# Side-chain replacements in a minibinder against a DUF4268 protein

A tryptophan on one of the target's helices is the landmark of this binding site, with lysine and arginine to one side and a stretch of aromatic and aliphatic residues to the other. The target is a DUF4268 domain-containing protein from Flavobacteriia, possibly a single domain of it, and the binder is a three-helix protein of 63 residues.

Target sequence: MYTKEEAQRLKREFWISFAEKYPRKWILYDTKIKDFSFKFFVDNKKAHVLIDIEMRDAEKRKSYFEKLESLKAILEEEYIKDLVFENKYTLESEKTISRIWVEKLDVSVSNRQYWDEIFDFFNEKMNELERFYLEYEDYIKDI

Starting binder: MTPEEERRMGDDAELLAYLANMMSKEDAQIFIDYLDEVKKKTKSPRLHRLIERLIEEYYRRQQ

Backbone model:
Amino acid sequence: MYTKEEAQRLKREFWISFAEKYPRKWILYDTKIKDFSFKFFVDNKKAHVLIDIEMRDAEKRKSYFEKLESLKAILEEEYIKDLVFENKYTLESEKTISRIWVEKLDVSVSNRQYWDEIFDFFNEKMNELERFYLEYEDYIKDI
Amino acid sequence: MTPEEERRMGDDAELLAYLANMMSKEDAQIFIDYLDEVKKKTKSPRLHRLIERLIEEYYRRQQ
């Protein structure tokens, strides 16, 4: 079990180690669409590669989510398997967003033995999403 | 710090600052806070200004 400070130090080491193993810049770091982002997530149980759609305007948020949902079959067949689509995802702040993610279970940021397989999962899945976004970026932005 | 070490640290800081845009806000904040500490302790004016710019750009994107 780690103190808060030890846990924070470990997370810094995790992200630095990820950047060292995969020193690349995904074009996805800036989608040019406000409140539409691609992210890595890790905790003591799981790792995700995810798309967050966080517009406060519910109609705008729904429009982006529905565009991605309409592409689900193409995504799963040609780009990235096992995506979960959730239109109403409640954050800890109680804000409702839309979230789409792929999940790796039974890993932990607190256990360095998992780090390489988490990094590989992050790199593989974000590369798959990047290939998709480069092809469908114009369609997604046309709202 | 040698010029080569300064350059490498600057390149690493740029890579990690951009990666902060692809983390949870909680994790990004941990890293941004760490960069701020490095900025305050470095004797290199060039590295200080670079990190300051990277932190400002991160917060600007959160808008």

Every structure and outcome here is computed, and none is measured. Each mutant is compared with the parent sequence, meaning the best design so far, and takes its place only by ranking higher.

## Y18E

The Y18E mutant ranks about level with the parent sequence. Tyr18, in the binder's first helix, rests against target Lys25 and Tyr29, and glutamate keeps both contacts. A negative charge beside the lysine brings no evident benefit, so tyrosine stays.

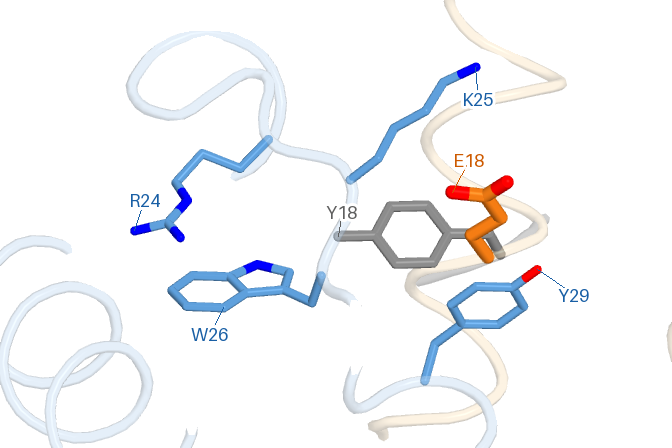
Y18E beside target Arg24, Lys25, Trp26 and Tyr29, with the old side chain gray, the new one orange and target residues blue. Throughout, dashed lines are the polar contacts of just the one model drawn; the text goes by what most predictions agree on, which may be fewer bonds.

## S24P

S24P leaves the ranking essentially unchanged. Ser24, in the loop after the binder's first helix, only grazes target Phe40, whereas proline lies against target Phe41. The loop appears to accept the rigid ring without profiting from it.

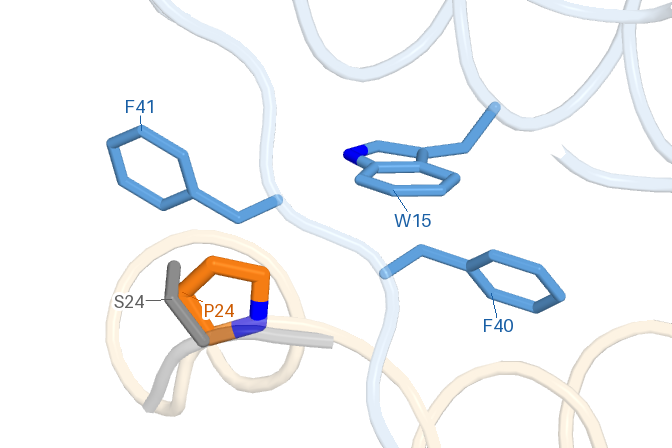
S24P with target Trp15, Phe40 and Phe41.

## I30L

With I30L, the design ranks much as before. Ile30 in the binder's second helix meets target Gln8, Lys11 and Arg12, and leucine keeps the glutamine and lysine contacts. These equally sized nonpolar side chains seem interchangeable here.

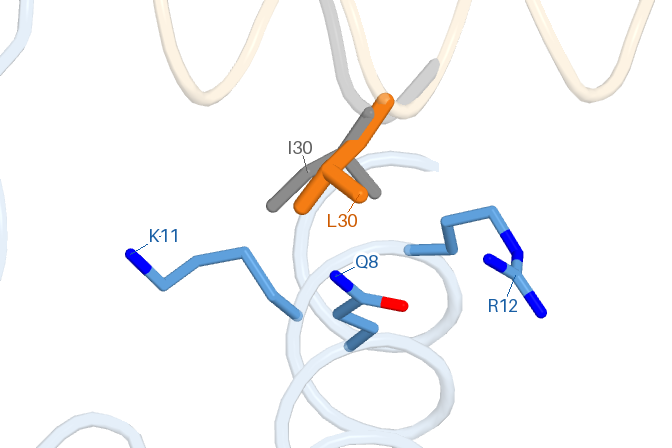
I30L with target Gln8, Lys11 and Arg12.

## Q63S

Q63S ranks alongside the parent sequence. The binder's last residue forms a hydrogen bond to target Lys34 through its backbone, which serine supplies just as glutamine does.

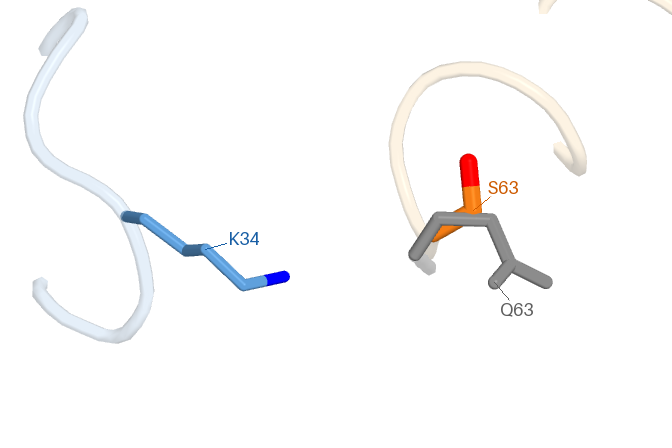
Q63S near target Lys34.

## L15R

The L15R mutant ranks about the same. Leu15 in the binder's first helix lies against target Ala19, Pro23 and Arg24, while arginine merely brushes the alanine and proline. Binder Leu16 gains contact with target Trp15, which may offset the loss.

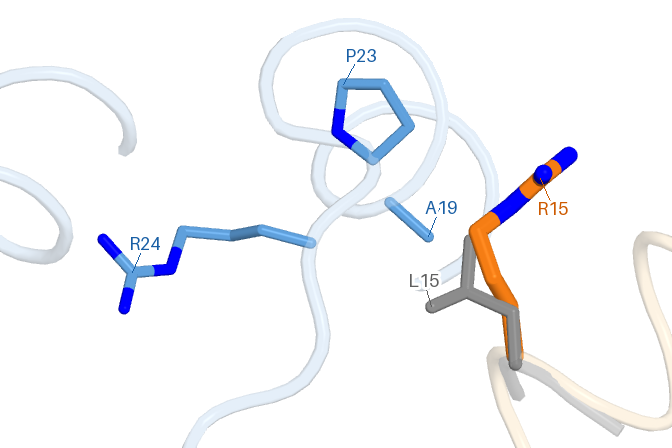
L15R with target Ala19, Pro23 and Arg24.

## L15T

L15T makes no appreciable difference to the rank. The shorter threonine gives up leucine's packing and only just reaches target Ala19. Nearby contacts shift: binder Leu19 trades target Phe18 and Phe40 for Trp15, and binder Asp12 meets target Ile16. Gains and losses may roughly cancel.

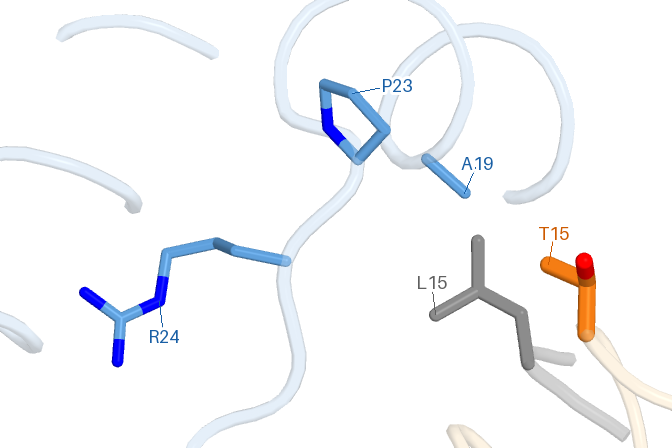
L15T with target Ala19, Pro23 and Arg24.

## M23S+S24Y

The double mutant M23S+S24Y ranks far lower. In the parent sequence, loop residue Met23 sits against target Trp15 and Ser24 skims target Phe40. The mutant cannot be placed reliably on the target, so its contacts are unknown. Losing methionine's nonpolar surface could be responsible, as could crowding by tyrosine, and the pair does not separate these effects.

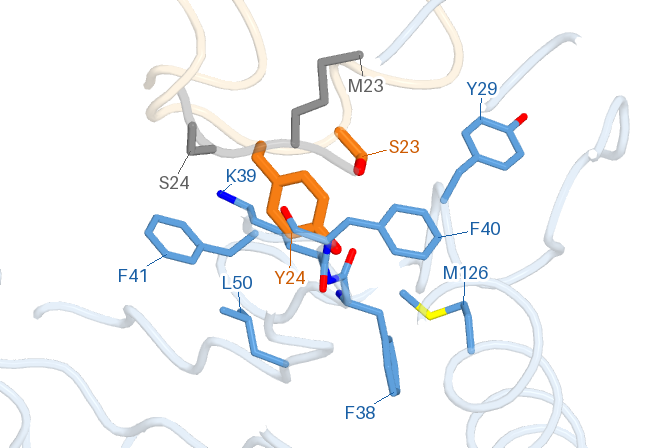
M23S+S24Y overlaid on the parent's pose, with target residues including Tyr29, Phe38, Phe40 and Phe41.

## Y34Q

Y34Q holds roughly the same rank as the parent sequence. Tyr34 in the binder's second helix leans on target Arg12, which glutamine hardly reaches. That ring contact therefore seems dispensable in this background.

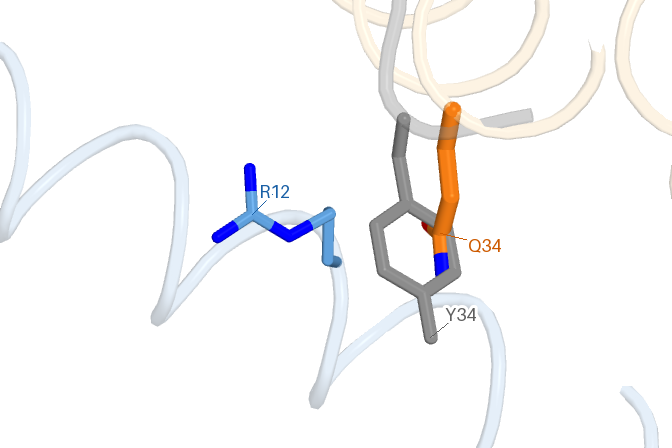
Y34Q near target Arg12.

## L19I+D27Q

Together, L19I+D27Q leave the rank about where it was. In the first helix, Ile19 retains leucine's contacts with target Phe18 and Phe40 and adds Trp15. In the second, Gln27 loses aspartate's salt bridge to target Lys11 and its hydrogen bond to target Trp15. Either those polar links contribute little or the new packing compensates for them.

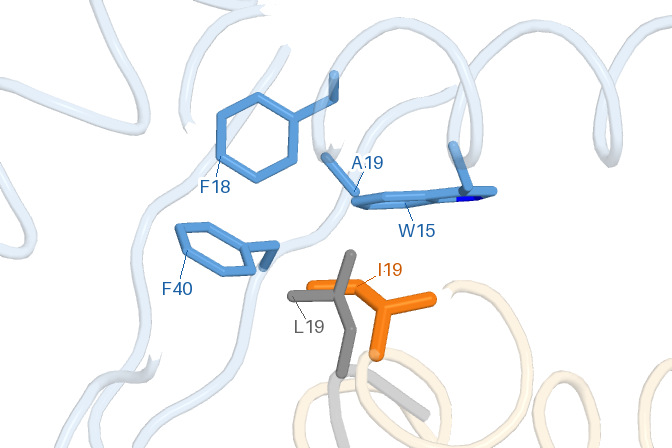
L19I with target Trp15, Phe18, Ala19 and Phe40.

## M22Q

The M22Q mutant ranks on a par with the parent sequence. Met22, in the binder's loop, nestles among target Trp26, Leu28, Tyr29, Phe38, Phe40 and Met126, and its backbone hydrogen bonds to that of Phe40. Glutamine preserves this bond and the packing against Tyr29 and Phe40, and adds a hydrogen bond to the backbone of target Phe38. Finding a partner for its amide may be what lets a polar residue occupy so hydrophobic a pocket.

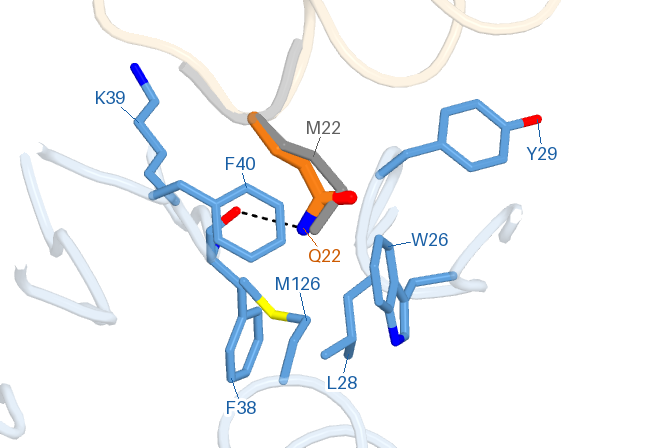
M22Q among target Trp26, Leu28, Tyr29, Phe38, Lys39, Phe40 and Met126.

## R61K

R61K ranks neither clearly higher nor lower. Arg61 in the binder's third helix rests on target Tyr29, while lysine instead forms a salt bridge with target Asp30. The exchange appears even, and the starting design remains the parent sequence.

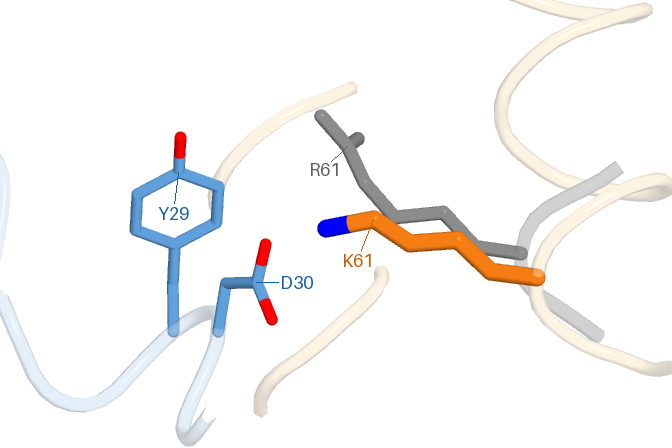
R61K with target Tyr29 and Asp30.

## L15T+Y18I

L15T+Y18I ranks higher and becomes the parent sequence. Of leucine's partners, Thr15 keeps only target Pro23, but it adds a hydrogen bond to target Lys25. Ile18 packs against target Lys25 and Tyr29, as tyrosine does. Elsewhere, binder Asp11 gains a salt bridge to the same lysine, and binder Arg61 a hydrogen bond to target Tyr29.

Since L15T alone leaves the rank unchanged, the gain presumably requires Y18I, either by itself or in concert with threonine. One possibility is that the smaller residue at position 18 lets polar groups gather around the lysine.

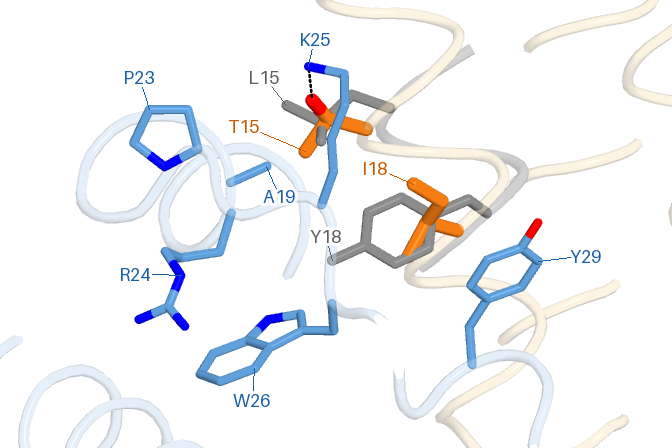
L15T+Y18I with target residues including Ala19, Pro23, Lys25 and Tyr29.

## Y34Q in the L15T+Y18I background

Made on the new parent sequence, Y34Q again ranks about the same. Glutamine makes only glancing contact with target Arg12 and Ile16, and binder Leu16 loses its contact with that isoleucine. Tyrosine is retained, although neither background seems to depend on it.

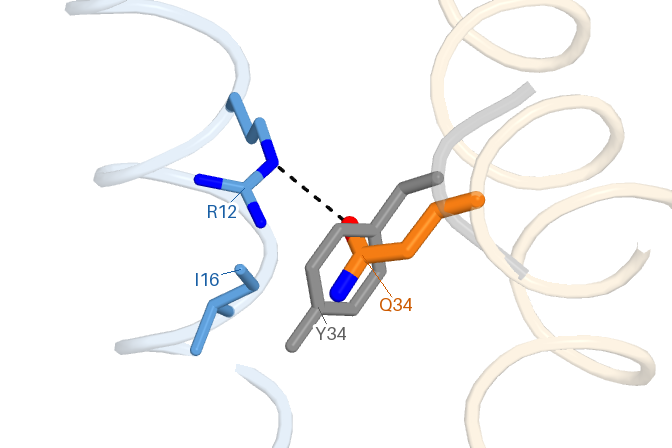
Y34Q with target Arg12 and Ile16.

## M23Y

The M23Y mutant ranks far lower than the parent sequence. Binder Met23 lies against target Trp15, and with tyrosine there, no trustworthy arrangement of the complex emerges. This single replacement shows that position 23 is sensitive in its own right. A flexible nonpolar chain may fit where a rigid ring is too bulky and where serine, in the earlier double mutant, is perhaps too small and polar.

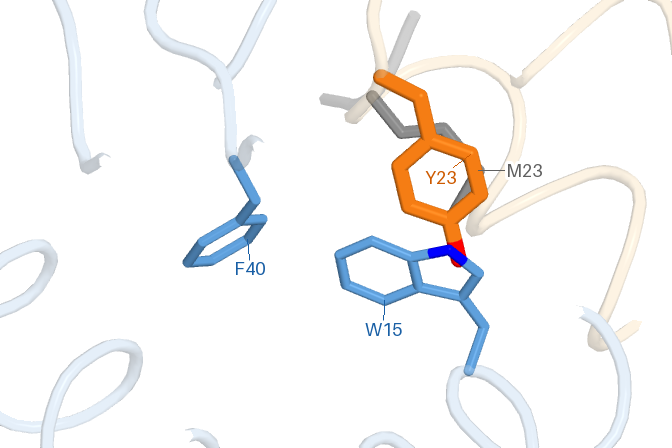
M23Y with target Trp15 and Phe40.

## D11G

D11G ranks lower. Glycine removes the salt bridge from the binder's first helix to target Lys25 and makes no lasting contact of its own. Binder Phe31 also loses target Arg12 and Trp15, and new salt bridges from binder Arg8 to target Glu13 and Glu20 do not restore the rank. The missing charge may matter, but so may glycine's tendency to destabilize a helix.

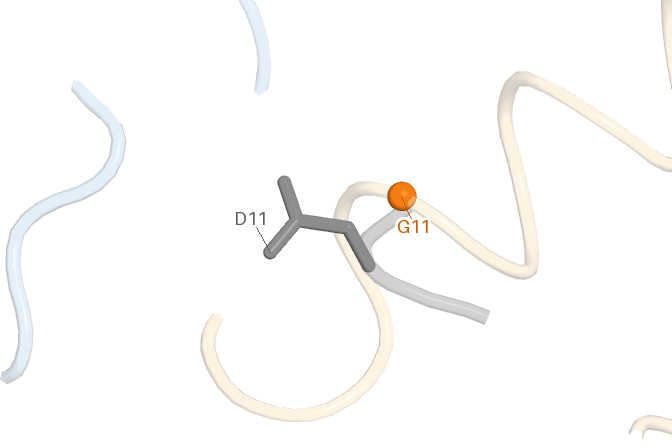
D11G, with the parent binder overlaid on the mutant's pose.

## F31W

With F31W, the design ranks lower. Phe31 in the binder's second helix touches target Arg12, Trp15 and Ile16, and tryptophan loses the Trp15 contact. Binder Asp11 also parts from target Lys25, and binder Leu16 from target Ile16, although binder Glu14 now meets the lysine. The larger ring probably nudges the helices out of their fit.

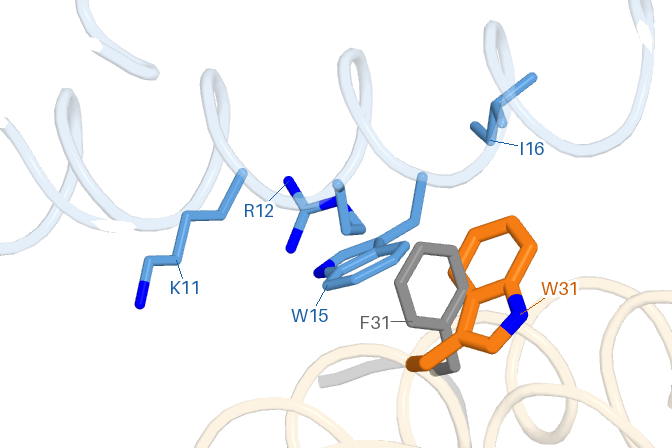
F31W with target Lys11, Arg12, Trp15 and Ile16.

## D12L

The D12L mutant ranks higher, and the replacement is carried forward. Asp12 in the first helix has no stable partner, whereas leucine lightly touches target Ile16, Ala19 and Glu20. Binder Thr15 and Leu16 now reach target Ala19, and binder Tyr34 reaches target Ile16.

Several earlier mutants place Asp12 close to target Glu20, so leucine plausibly relieves charge repulsion while suiting the nonpolar patch alongside. The gain comes despite losing the hydrogen bond from binder Arg61 to target Tyr29 and the salt bridge from binder Asp11 to target Lys25. Loss of that bridge alone is therefore an unlikely explanation for D11G.

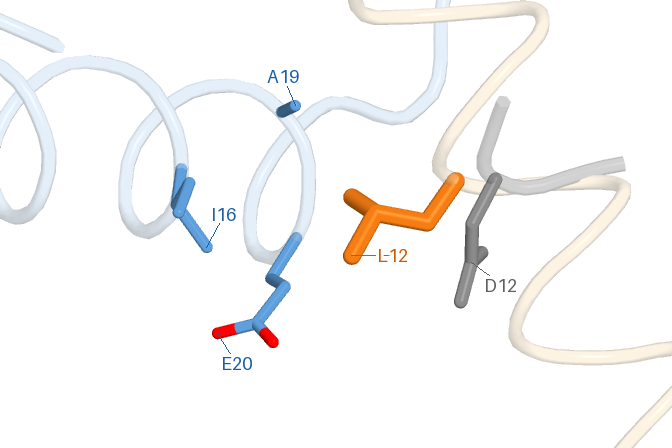
D12L with target Ile16, Ala19 and Glu20.

## F31I

F31I ranks higher and joins the parent sequence. Isoleucine gives up phenylalanine's contacts with target Arg12 and Ile16 but keeps Trp15. Meanwhile, binder Leu12 settles against target Ala19, and binder Asp27 against target Trp15. Read beside F31W, this suggests that a compact side chain here lets other residues seat better, even while it touches less of the target itself.

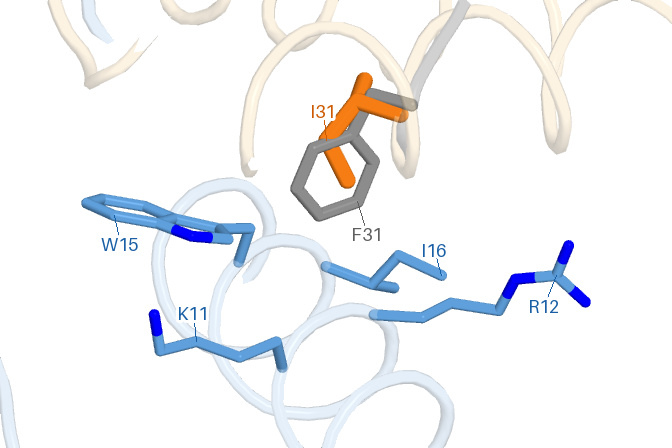
F31I with target Lys11, Arg12, Trp15 and Ile16.

## I31V

I31V ranks about equal to the parent sequence. Valine is one carbon smaller yet still meets target Trp15, consistent with a preference for compact aliphatic residues. Isoleucine stays.

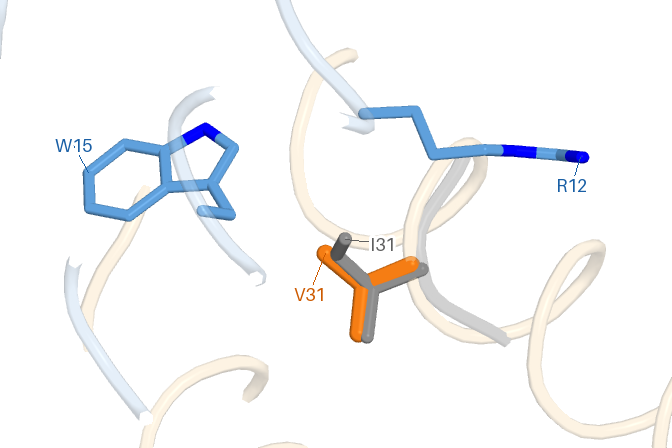
I31V with target Arg12 and Trp15.

## D12L+L15T+Y18I+F31I

The best design overall carries D12L+L15T+Y18I+F31I. It ranks far higher than the starting binder, and its interface is predicted with confidence.

Final binder: MTPEEERRMGDLAETLAILANMMSKEDAQIIIDYLDEVKKKTKSPRLHRLIERLIEEYYRRQQ

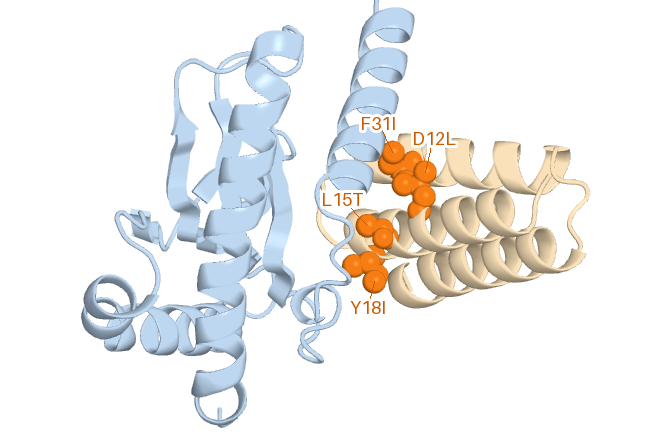
The whole final complex, with the target pale blue, the binder pale orange and the side chains of D12L+L15T+Y18I+F31I as orange spheres.

## What this target wants from a binder

The predictions favor a largely nonpolar face on the binder's first helix. Leu12, Leu16 and Leu19 together cover target Ile16, Phe18, Ala19 and Phe40, while Thr15 and Ile18, favored as a pair, give target Lys25 a hydrogen bond and a packing surface.

In the binder's loop, position 22 occupies the aromatic pocket and pairs its backbone with target Phe40, using either methionine or glutamine. Around target Trp15, the predictions favor methionine at binder position 23 and isoleucine or valine at 31. Binder Asp27, Glu37 and Arg61 add modelled salt bridges to target Lys11, Arg12 and Asp30, respectively, although positions 27 and 61, like 30, 34 and 63, tolerate the replacements tried.

For predicted binding, the choices to avoid are tyrosine at 23, the combination M23S+S24Y, a bulky aromatic ring at 31, glycine at helical position 11, and aspartate at 12 near target Glu20.